The target was the ferrous iron transporter FeoA-like domain-containing protein from Eubacteriales.

Target sequence: MTHIVQLTELKRGEKAVITELISFKEMRRRLQDMGMIEGTTVECVGKSPLGDPCAFLIRGAVIALRKEDAGSVMVECSD

Starting binder sequence: GDRFVVFRHLPPDPDGRPRQRVARVPRSILAKFLPEEAIEPASPEGAEAVRRAMEREGVEVEPEEGLELTEEELREIFREGIIVIFREPAQ

This is the structural model for those sequences.
């Protein structure tokens, strides 16, 4: 069974597949340029103590996002 | 010995072309913003893949001239919202 959540909801070690970016056009384009596109597998690799920024492994790169930007990335994960 | 590379988003030049600058960050500075376990998986292969993707999209990636980011500079980059972190290839 799968379900769709915001990227911010992944805990360290959890993997998911990007389904949608609901960011404003400027931020959406920047995220897409770096490979955060539908179908891409992401893994949460950690968060700072306050949950901001959040860090995600994508294709061997670690991308750190502010919590609000990570919340604009929808992902599908398995139970 | 590991060193890390951060792409810094720059305002587009007057031609409207998006730009990124490569900056180097020591592990000790990066660890102040992210836990060690979050930065450990970064790989040199990831750095090359993202660099090539940005070049294909027309993003100008300006080379760094050996300057390392200070803690304050890294904090300012985090305020801009996106930081991409790679492990630099071994020499």
């Amino acid at each position: 069974m799968t379900h769709i959540v915001q990227l911010t909801e992944l805990k360290r070690g959890e993997k998911a597949v990007i389904t949608e970016l609901i960011s404003f056009k400027e931020m959406r384009r920047r995220l897409q340029d770096m490979g955060m596109i539908e179908g891409t597998t992401v893994e949460c690799v950690g968060k700072s103590p306050l949950g901001d920024p959040c860090a995600f492994l994508i294709r061997g790169a670690v991308i750190a996002l502010r919590k609000e930007d990570a919340g604009s990335v929808m992902v599908e994960c398995s139970d | 010995g590991d060193r890390f590379v951060v792409f810094r988003h720059l305002p587009p030049d007057p031609d409207g072309r998006p730009r990124q600058r490569v900056a180097r960050v020591p592990r000790s500075i990066l660890a102040k913003f992210l836990p060690e376990e979050a930065i450990e998986p970064a790989s040199p292969e990831g750095a090359e893949a993202v660099r090539r993707a940005m070049e294909r999209e027309g993003v100008e990636v300006e080379p760094e001239e050996g300057l390392e980011l200070t803690e304050e500079e890294l904090r300012e980059i985090f305020r801009e919202g996106i930081i991409v972190i790679f492990r630099e290839p071994a020499q």

All structures were predicted, and every statement about binding was computed from them rather than measured.

With Val84→Trp in the binder's fourth strand, the predicted association with the target seemed to deteriorate. Valine had rested against target Met34 and Ile63, whereas the tryptophan variant could not be placed on the target with confidence. The indole ring was probably too large for a hydrophobic space that suited a small, branched side chain.

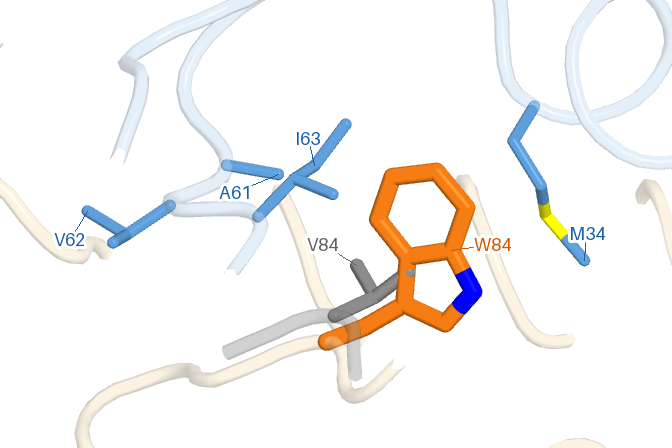
Val84→Trp beside target Met34, Ala61, Val62 and Ile63, with the old side chain in gray, the new one in orange and target residues in blue. In every panel, a dashed line is a polar contact in that particular model; the text goes by what most predictions agree on, which may be fewer bonds.

The Gly46→Trp change, in a binder loop, hurt predicted binding. Glycine had only grazed target Arg59, Gly60 and Ala61, and no reliable complex emerged with tryptophan. The position may have lacked room for a side chain, or the loop may have needed backbone angles that glycine adopts most easily.

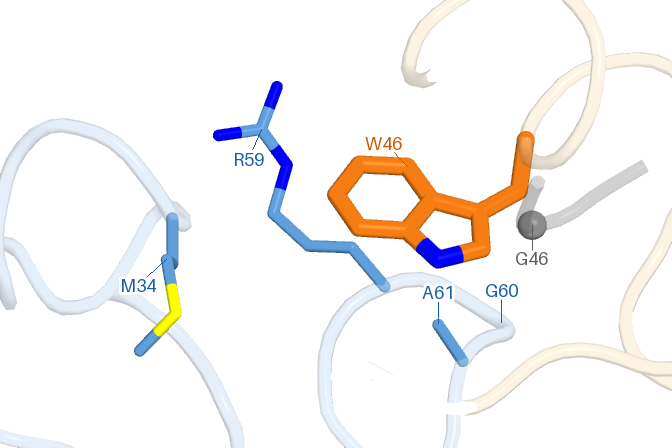
Gly46→Trp with target Met34, Arg59, Gly60 and Ala61.

The next variant combined Ala31→Glu with Gly46→Ala, and it appeared to impair modeled binding. Ala31, in the binder's first helix, had made no consistent contact with the target, and the variant had no dependable placement. A need for glycine at position 46 would fit both substitutions tried there, although the new glutamate could also have been responsible.

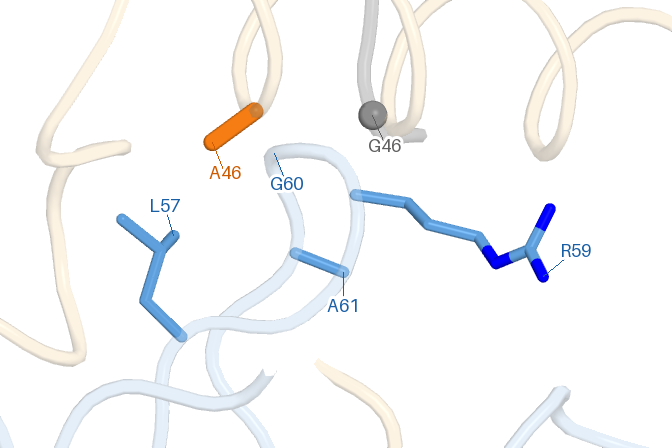
Gly46→Ala, with the variant overlaid on the earlier design's pose, near target Leu57, Arg59, Gly60 and Ala61.

With Phe33→Gly, also in the first helix, the computed association seemed to weaken. The ring had only brushed target Ser48 and Pro53, yet without it the binder's position became uncertain. Such slight contacts did not explain the result. Replacing a large hydrophobic residue with flexible glycine may have loosened the binder's own fold.

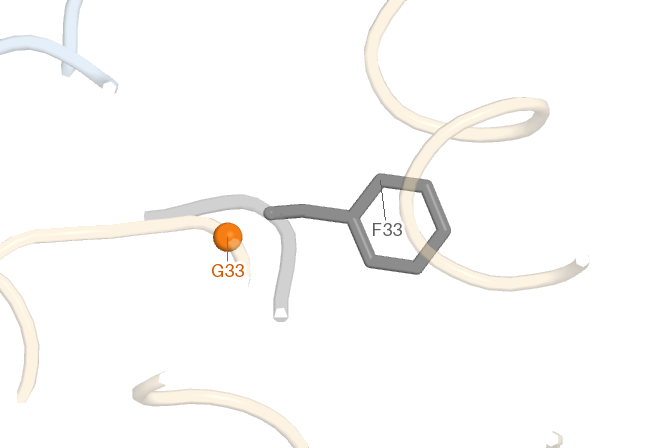
Phe33→Gly, with no target residue near enough to be drawn.

The Ile85→Asn substitution hurt modeled binding. Ile85, in the fourth strand, had both formed a backbone hydrogen bond with target Val62 and packed against it. The asparagine variant gave no trustworthy complex. Asparagine is polar and less inclined to form strands, so it plausibly weakened the packing and the strand pairing together.

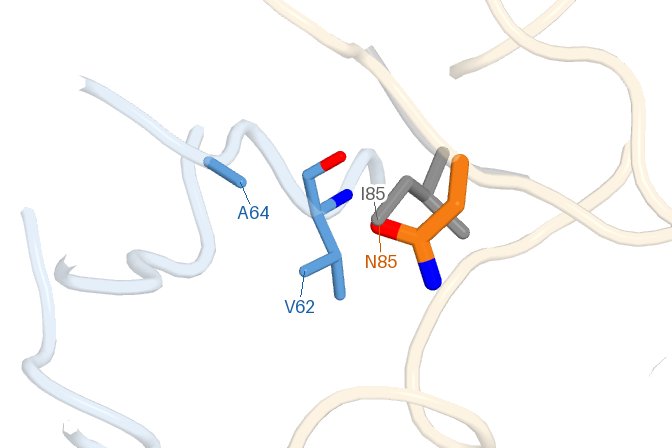
Ile85→Asn with target Val62 and Ala64.

When Glu57→Arg was modeled in the third helix, it appeared to enhance binding to the target. Glutamate had placed a negative charge close to target Asp33. Arginine instead formed a salt bridge with that aspartate and lay against both it and target Gln32. Turning repulsion into attraction was the likely source of the gain, and this variant replaced the starting design as the running best.

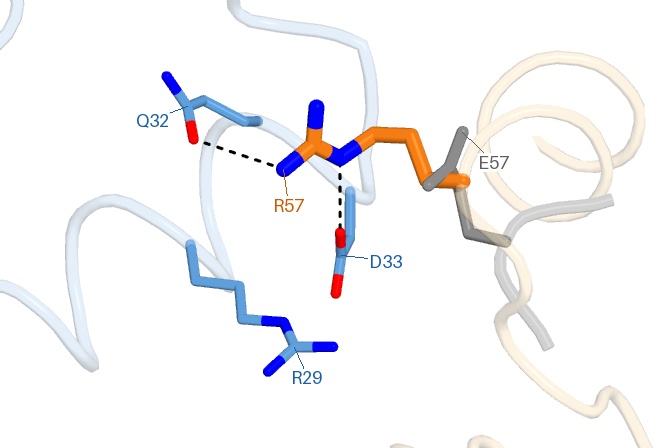
Glu57→Arg with target Arg29, Gln32 and Asp33.

With Arg57→Ser and Gly81→Tyr, the predicted association seemed to deteriorate sharply, and no convincing bound arrangement remained. Serine has neither the charge nor the reach to preserve the salt bridge to target Asp33. Binder Gly81, in a loop, had skimmed target Ala64, Leu65, Arg66 and Asp69, where tyrosine may have been crowded. The two effects could not be separated.

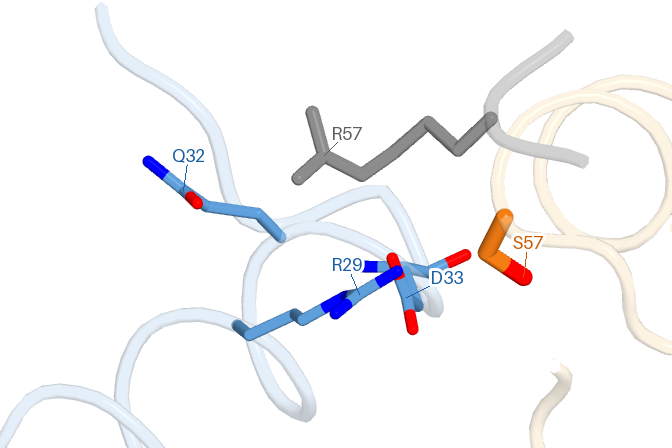
Arg57→Ser, with the variant overlaid on the earlier design's pose, near target Arg29, Gln32 and Asp33.

The Arg57→Pro change hurt predicted binding severely. Arginine's contacts with target Gln32 and Asp33 gave way to a complex too uncertain to interpret. Besides removing the positive charge, proline probably distorted the third helix, since its backbone nitrogen cannot donate a helical hydrogen bond.

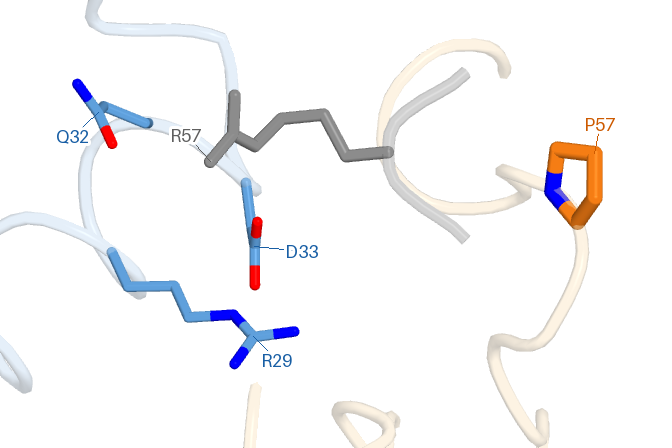
Arg57→Pro, with the variant overlaid on the earlier design's pose, near target Arg29, Gln32 and Asp33.

Modeled together, Val50→Phe and Phe86→Pro appeared to impair binding. Position 50, in the third helix, shifted its packing from target Met34 to Ala61, while position 86, in the fourth strand, lost its hold on that alanine. Binder His9 gained contact with target Met34, but losses elsewhere included the backbone hydrogen bond between binder Ser43 and target Gly60. Proline may have disturbed the pairing strand, though neither substitution was tested alone.

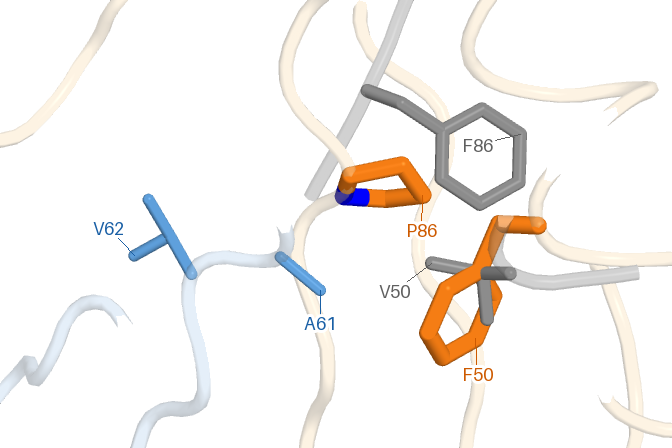
Val50→Phe and Phe86→Pro, with the old binder overlaid on the new pose, near target Ala61 and Val62.

With Arg57→Gln and Val84→Leu, the modeled association seemed to deteriorate. Glutamine still touched target Asp33 but lost the salt bridge and the contact with target Gln32. Leucine kept valine's partners, target Met34 and Ile63, and binder Phe33 settled against target Pro53. The missing charge was the more visible explanation, but leucine's extra bulk could have contributed.

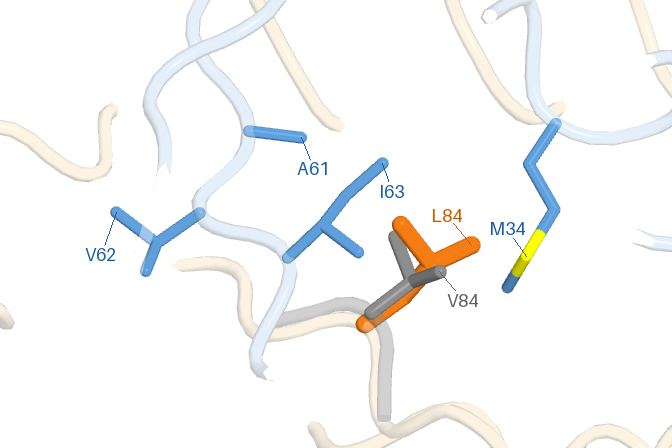
Val84→Leu with target Met34, Ala61, Val62 and Ile63.

The Ile83→Glu change was about neutral for predicted binding. This fourth-strand position bonded to target Ala64 through its backbone, which glutamate did too, perhaps explaining why so different a side chain was tolerated. Among other shifts, binder Met54 gained contact with target Asp33, and binder Phe78 drew away from target Leu65 and Arg66. The substitution was not kept.

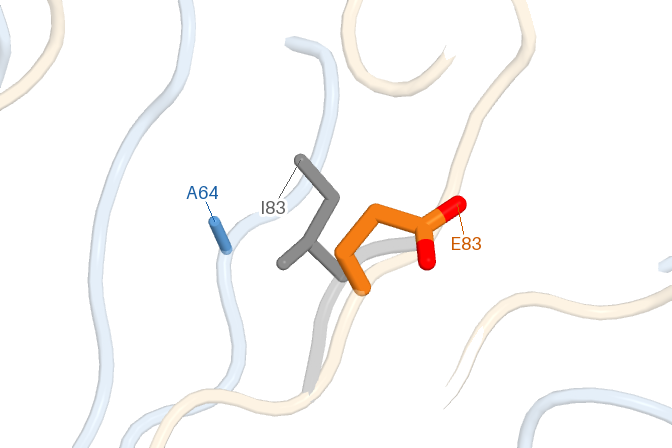
Ile83→Glu with target Ala64.

Glu80→Gly was modeled in the fourth helix, and it appeared to leave binding essentially unaffected. Both residues made a hydrogen bond to target Arg30 through their own backbone, suggesting that the acidic side chain had added little. The running best still carried only Glu57→Arg.

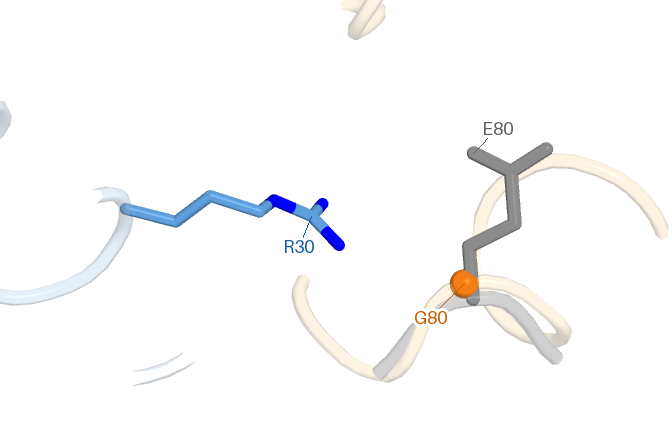
Glu80→Gly with target Arg30.

With Pro41→Arg and Ile83→Met, the predicted association seemed to improve. In the second helix, arginine retained proline's packing against target Val45 and Leu57 and added a salt bridge to target Glu43. Methionine preserved the backbone bond to target Ala64. Arginine's hydrocarbon stem and charged tip plausibly suited a hydrophobic patch bordered by an acid, but its share of the gain was not isolated. Both substitutions entered the running best.

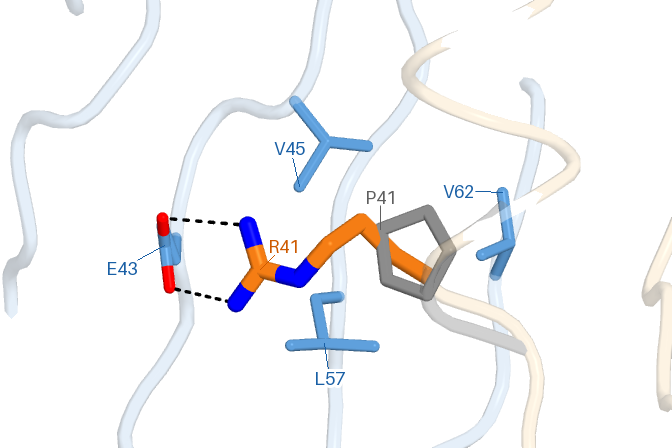
Pro41→Arg with target Glu43, Val45, Leu57 and Val62.

The paired Ala42→Ile and Met83→Tyr changes hurt computed binding. At loop position 42, isoleucine packed against target Val62, which alanine had only grazed, and tyrosine kept the backbone bond to target Ala64. Binder His9 gained hydrogen bonds to target Arg30. However, binder Arg41 lost contact with target Val45, binder Ser43 lost a hydrogen bond to target Gly60, and binder Phe78 left target Leu65. Either larger side chain may have nudged the interface out of position.

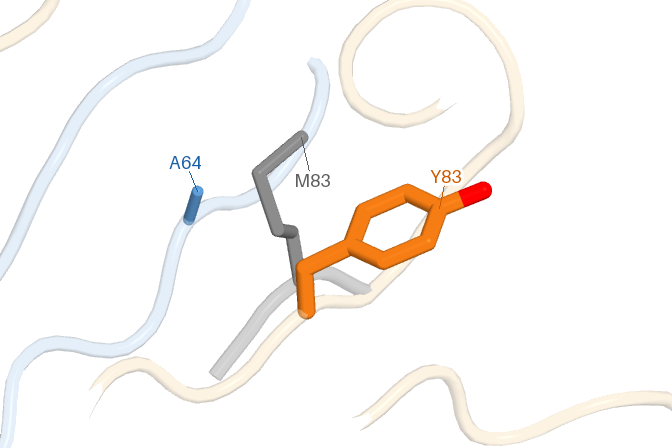
Met83→Tyr with target Ala64.

Modeled alone, Ala53→Arg appeared to leave binding about the same. From the third helix, arginine lay against target Asp33, Met34 and Gly35, which alanine had scarcely reached. Meanwhile, binder Ser43 lost its backbone bond with target Gly60, and binder Ala49 lost contact with target Arg59. Gains and losses may have canceled, and the running best was unchanged.

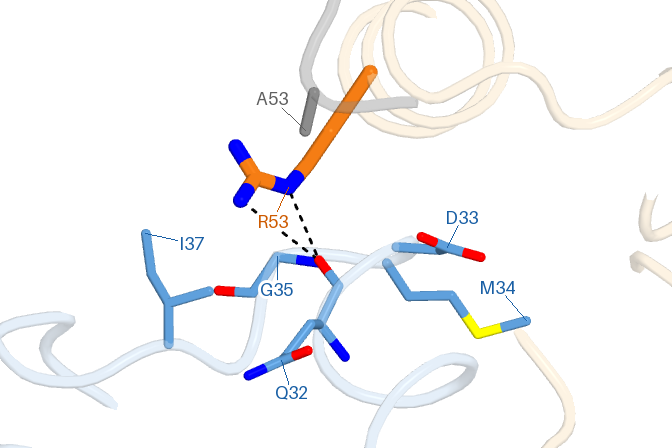
Ala53→Arg with target Gln32, Asp33, Met34, Gly35 and Ile37.

With Val50→Phe and Ala53→Arg together, the predicted association seemed to improve. Phenylalanine packed against target Met34, which valine had touched only lightly in the running best, and binder His9 also reached that methionine. Arg53 now sat near target Arg59, a potentially repulsive pairing, and some packing on target Val45 and Leu57 was lost. Because Arg53 alone had been neutral, the gain seemed to require Phe50, perhaps through better coverage of the methionine. Phe50 had also appeared in the poorer variant containing Pro86, so its context probably mattered. Phe50 and Arg53 were both carried forward.

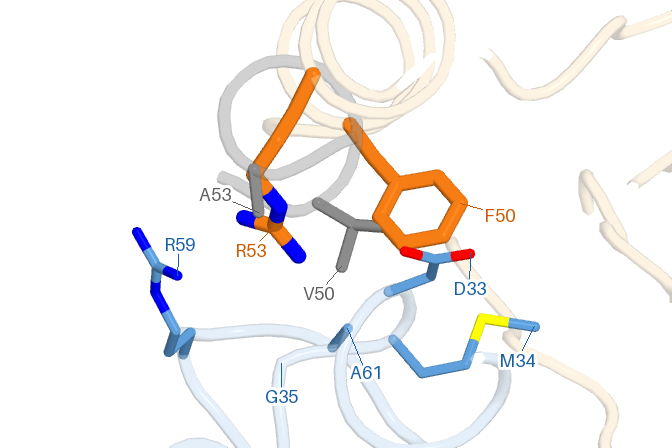
Ala53→Arg and Val50→Phe with target Asp33, Met34, Gly35, Arg59 and Ala61.

The Met83→Leu change helped predicted binding and joined the running best. The backbone bond to target Ala64 was unchanged, so the residue's own contacts did not explain the gain. New packing appeared elsewhere, with binder Pro12, Leu34 and Ala38 meeting target Glu26, Pro53 and Val45, respectively. Leucine may have subtly altered how the binder sat.

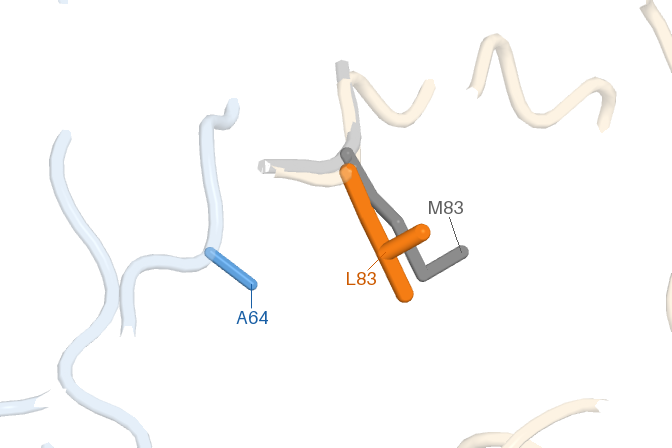
Met83→Leu with target Ala64.

When Phe78→Met was modeled in the fourth helix, it appeared to enhance binding. Phenylalanine had contacted target Pro53, Ala64, Leu65 and Arg66, while methionine retained only Pro53 and Ala64. The contacts alone therefore offered no clear reason, though a flexible side chain may have fitted this surface more comfortably than a rigid ring. The substitution was kept.

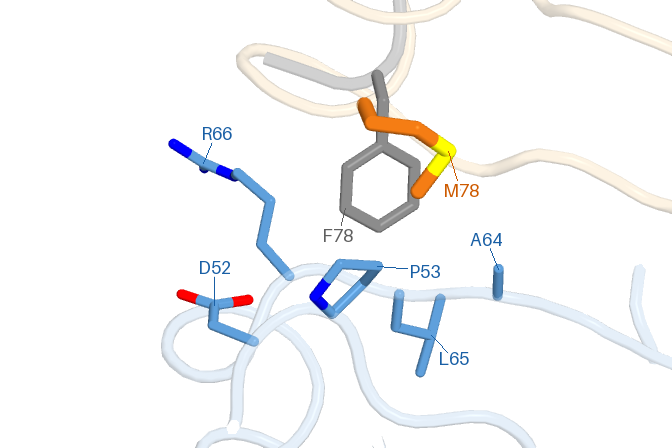
Phe78→Met with target Asp52, Pro53, Ala64, Leu65 and Arg66.

That variant was the best overall, ranking far above the starting design and having a confidently predicted interface. Relative to the start, it carried Pro41→Arg, Val50→Phe, Ala53→Arg, Glu57→Arg, Phe78→Met and Ile83→Leu.

Final binder sequence: GDRFVVFRHLPPDPDGRPRQRVARVPRSILAKFLPEEAIERASPEGAEAFRRRMERRGVEVEPEEGLELTEEELREIMREGILVIFREPAQ

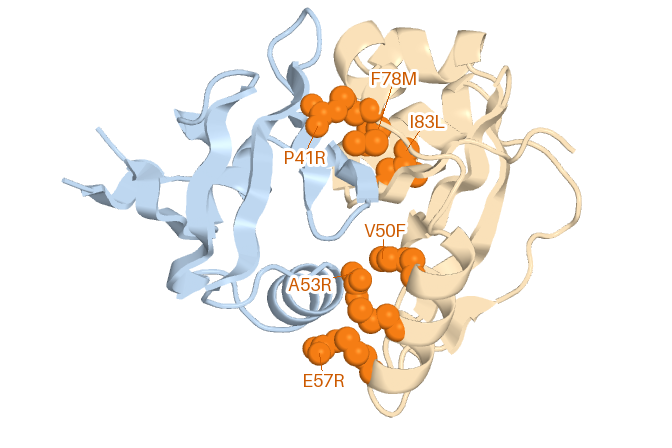
The whole final complex, with the target in pale blue, the binder in pale orange and side chains that differ from the start as orange spheres.

Overall, the predictions favored a binder that paired a strand with the target, joining the backbone at binder positions 83 and 85 to target Ala64 and Val62. Leucine was preferred at 83, compact valine at 84 and hydrophobic isoleucine at 85. Around this strand they favored nonpolar packing, with binder Phe50, Met54, Ile82 and Val84 gathered on target Met34, and binder Met78 against target Pro53 and Ala64.

The predictions also favored long, positive side chains facing the target's acids. The clearest case was binder Arg57 opposite target Asp33. Binder Arg41 opposite target Glu43 fitted the same pattern, although it arrived with another substitution.

They disfavored an acidic or uncharged residue at binder position 57, tryptophan at 84, asparagine at 85 and glycine at 33. Variants that replaced binder Gly46, put proline in the third helix or fourth strand, or enlarged positions 42 and 83 together were also predicted to bind less well.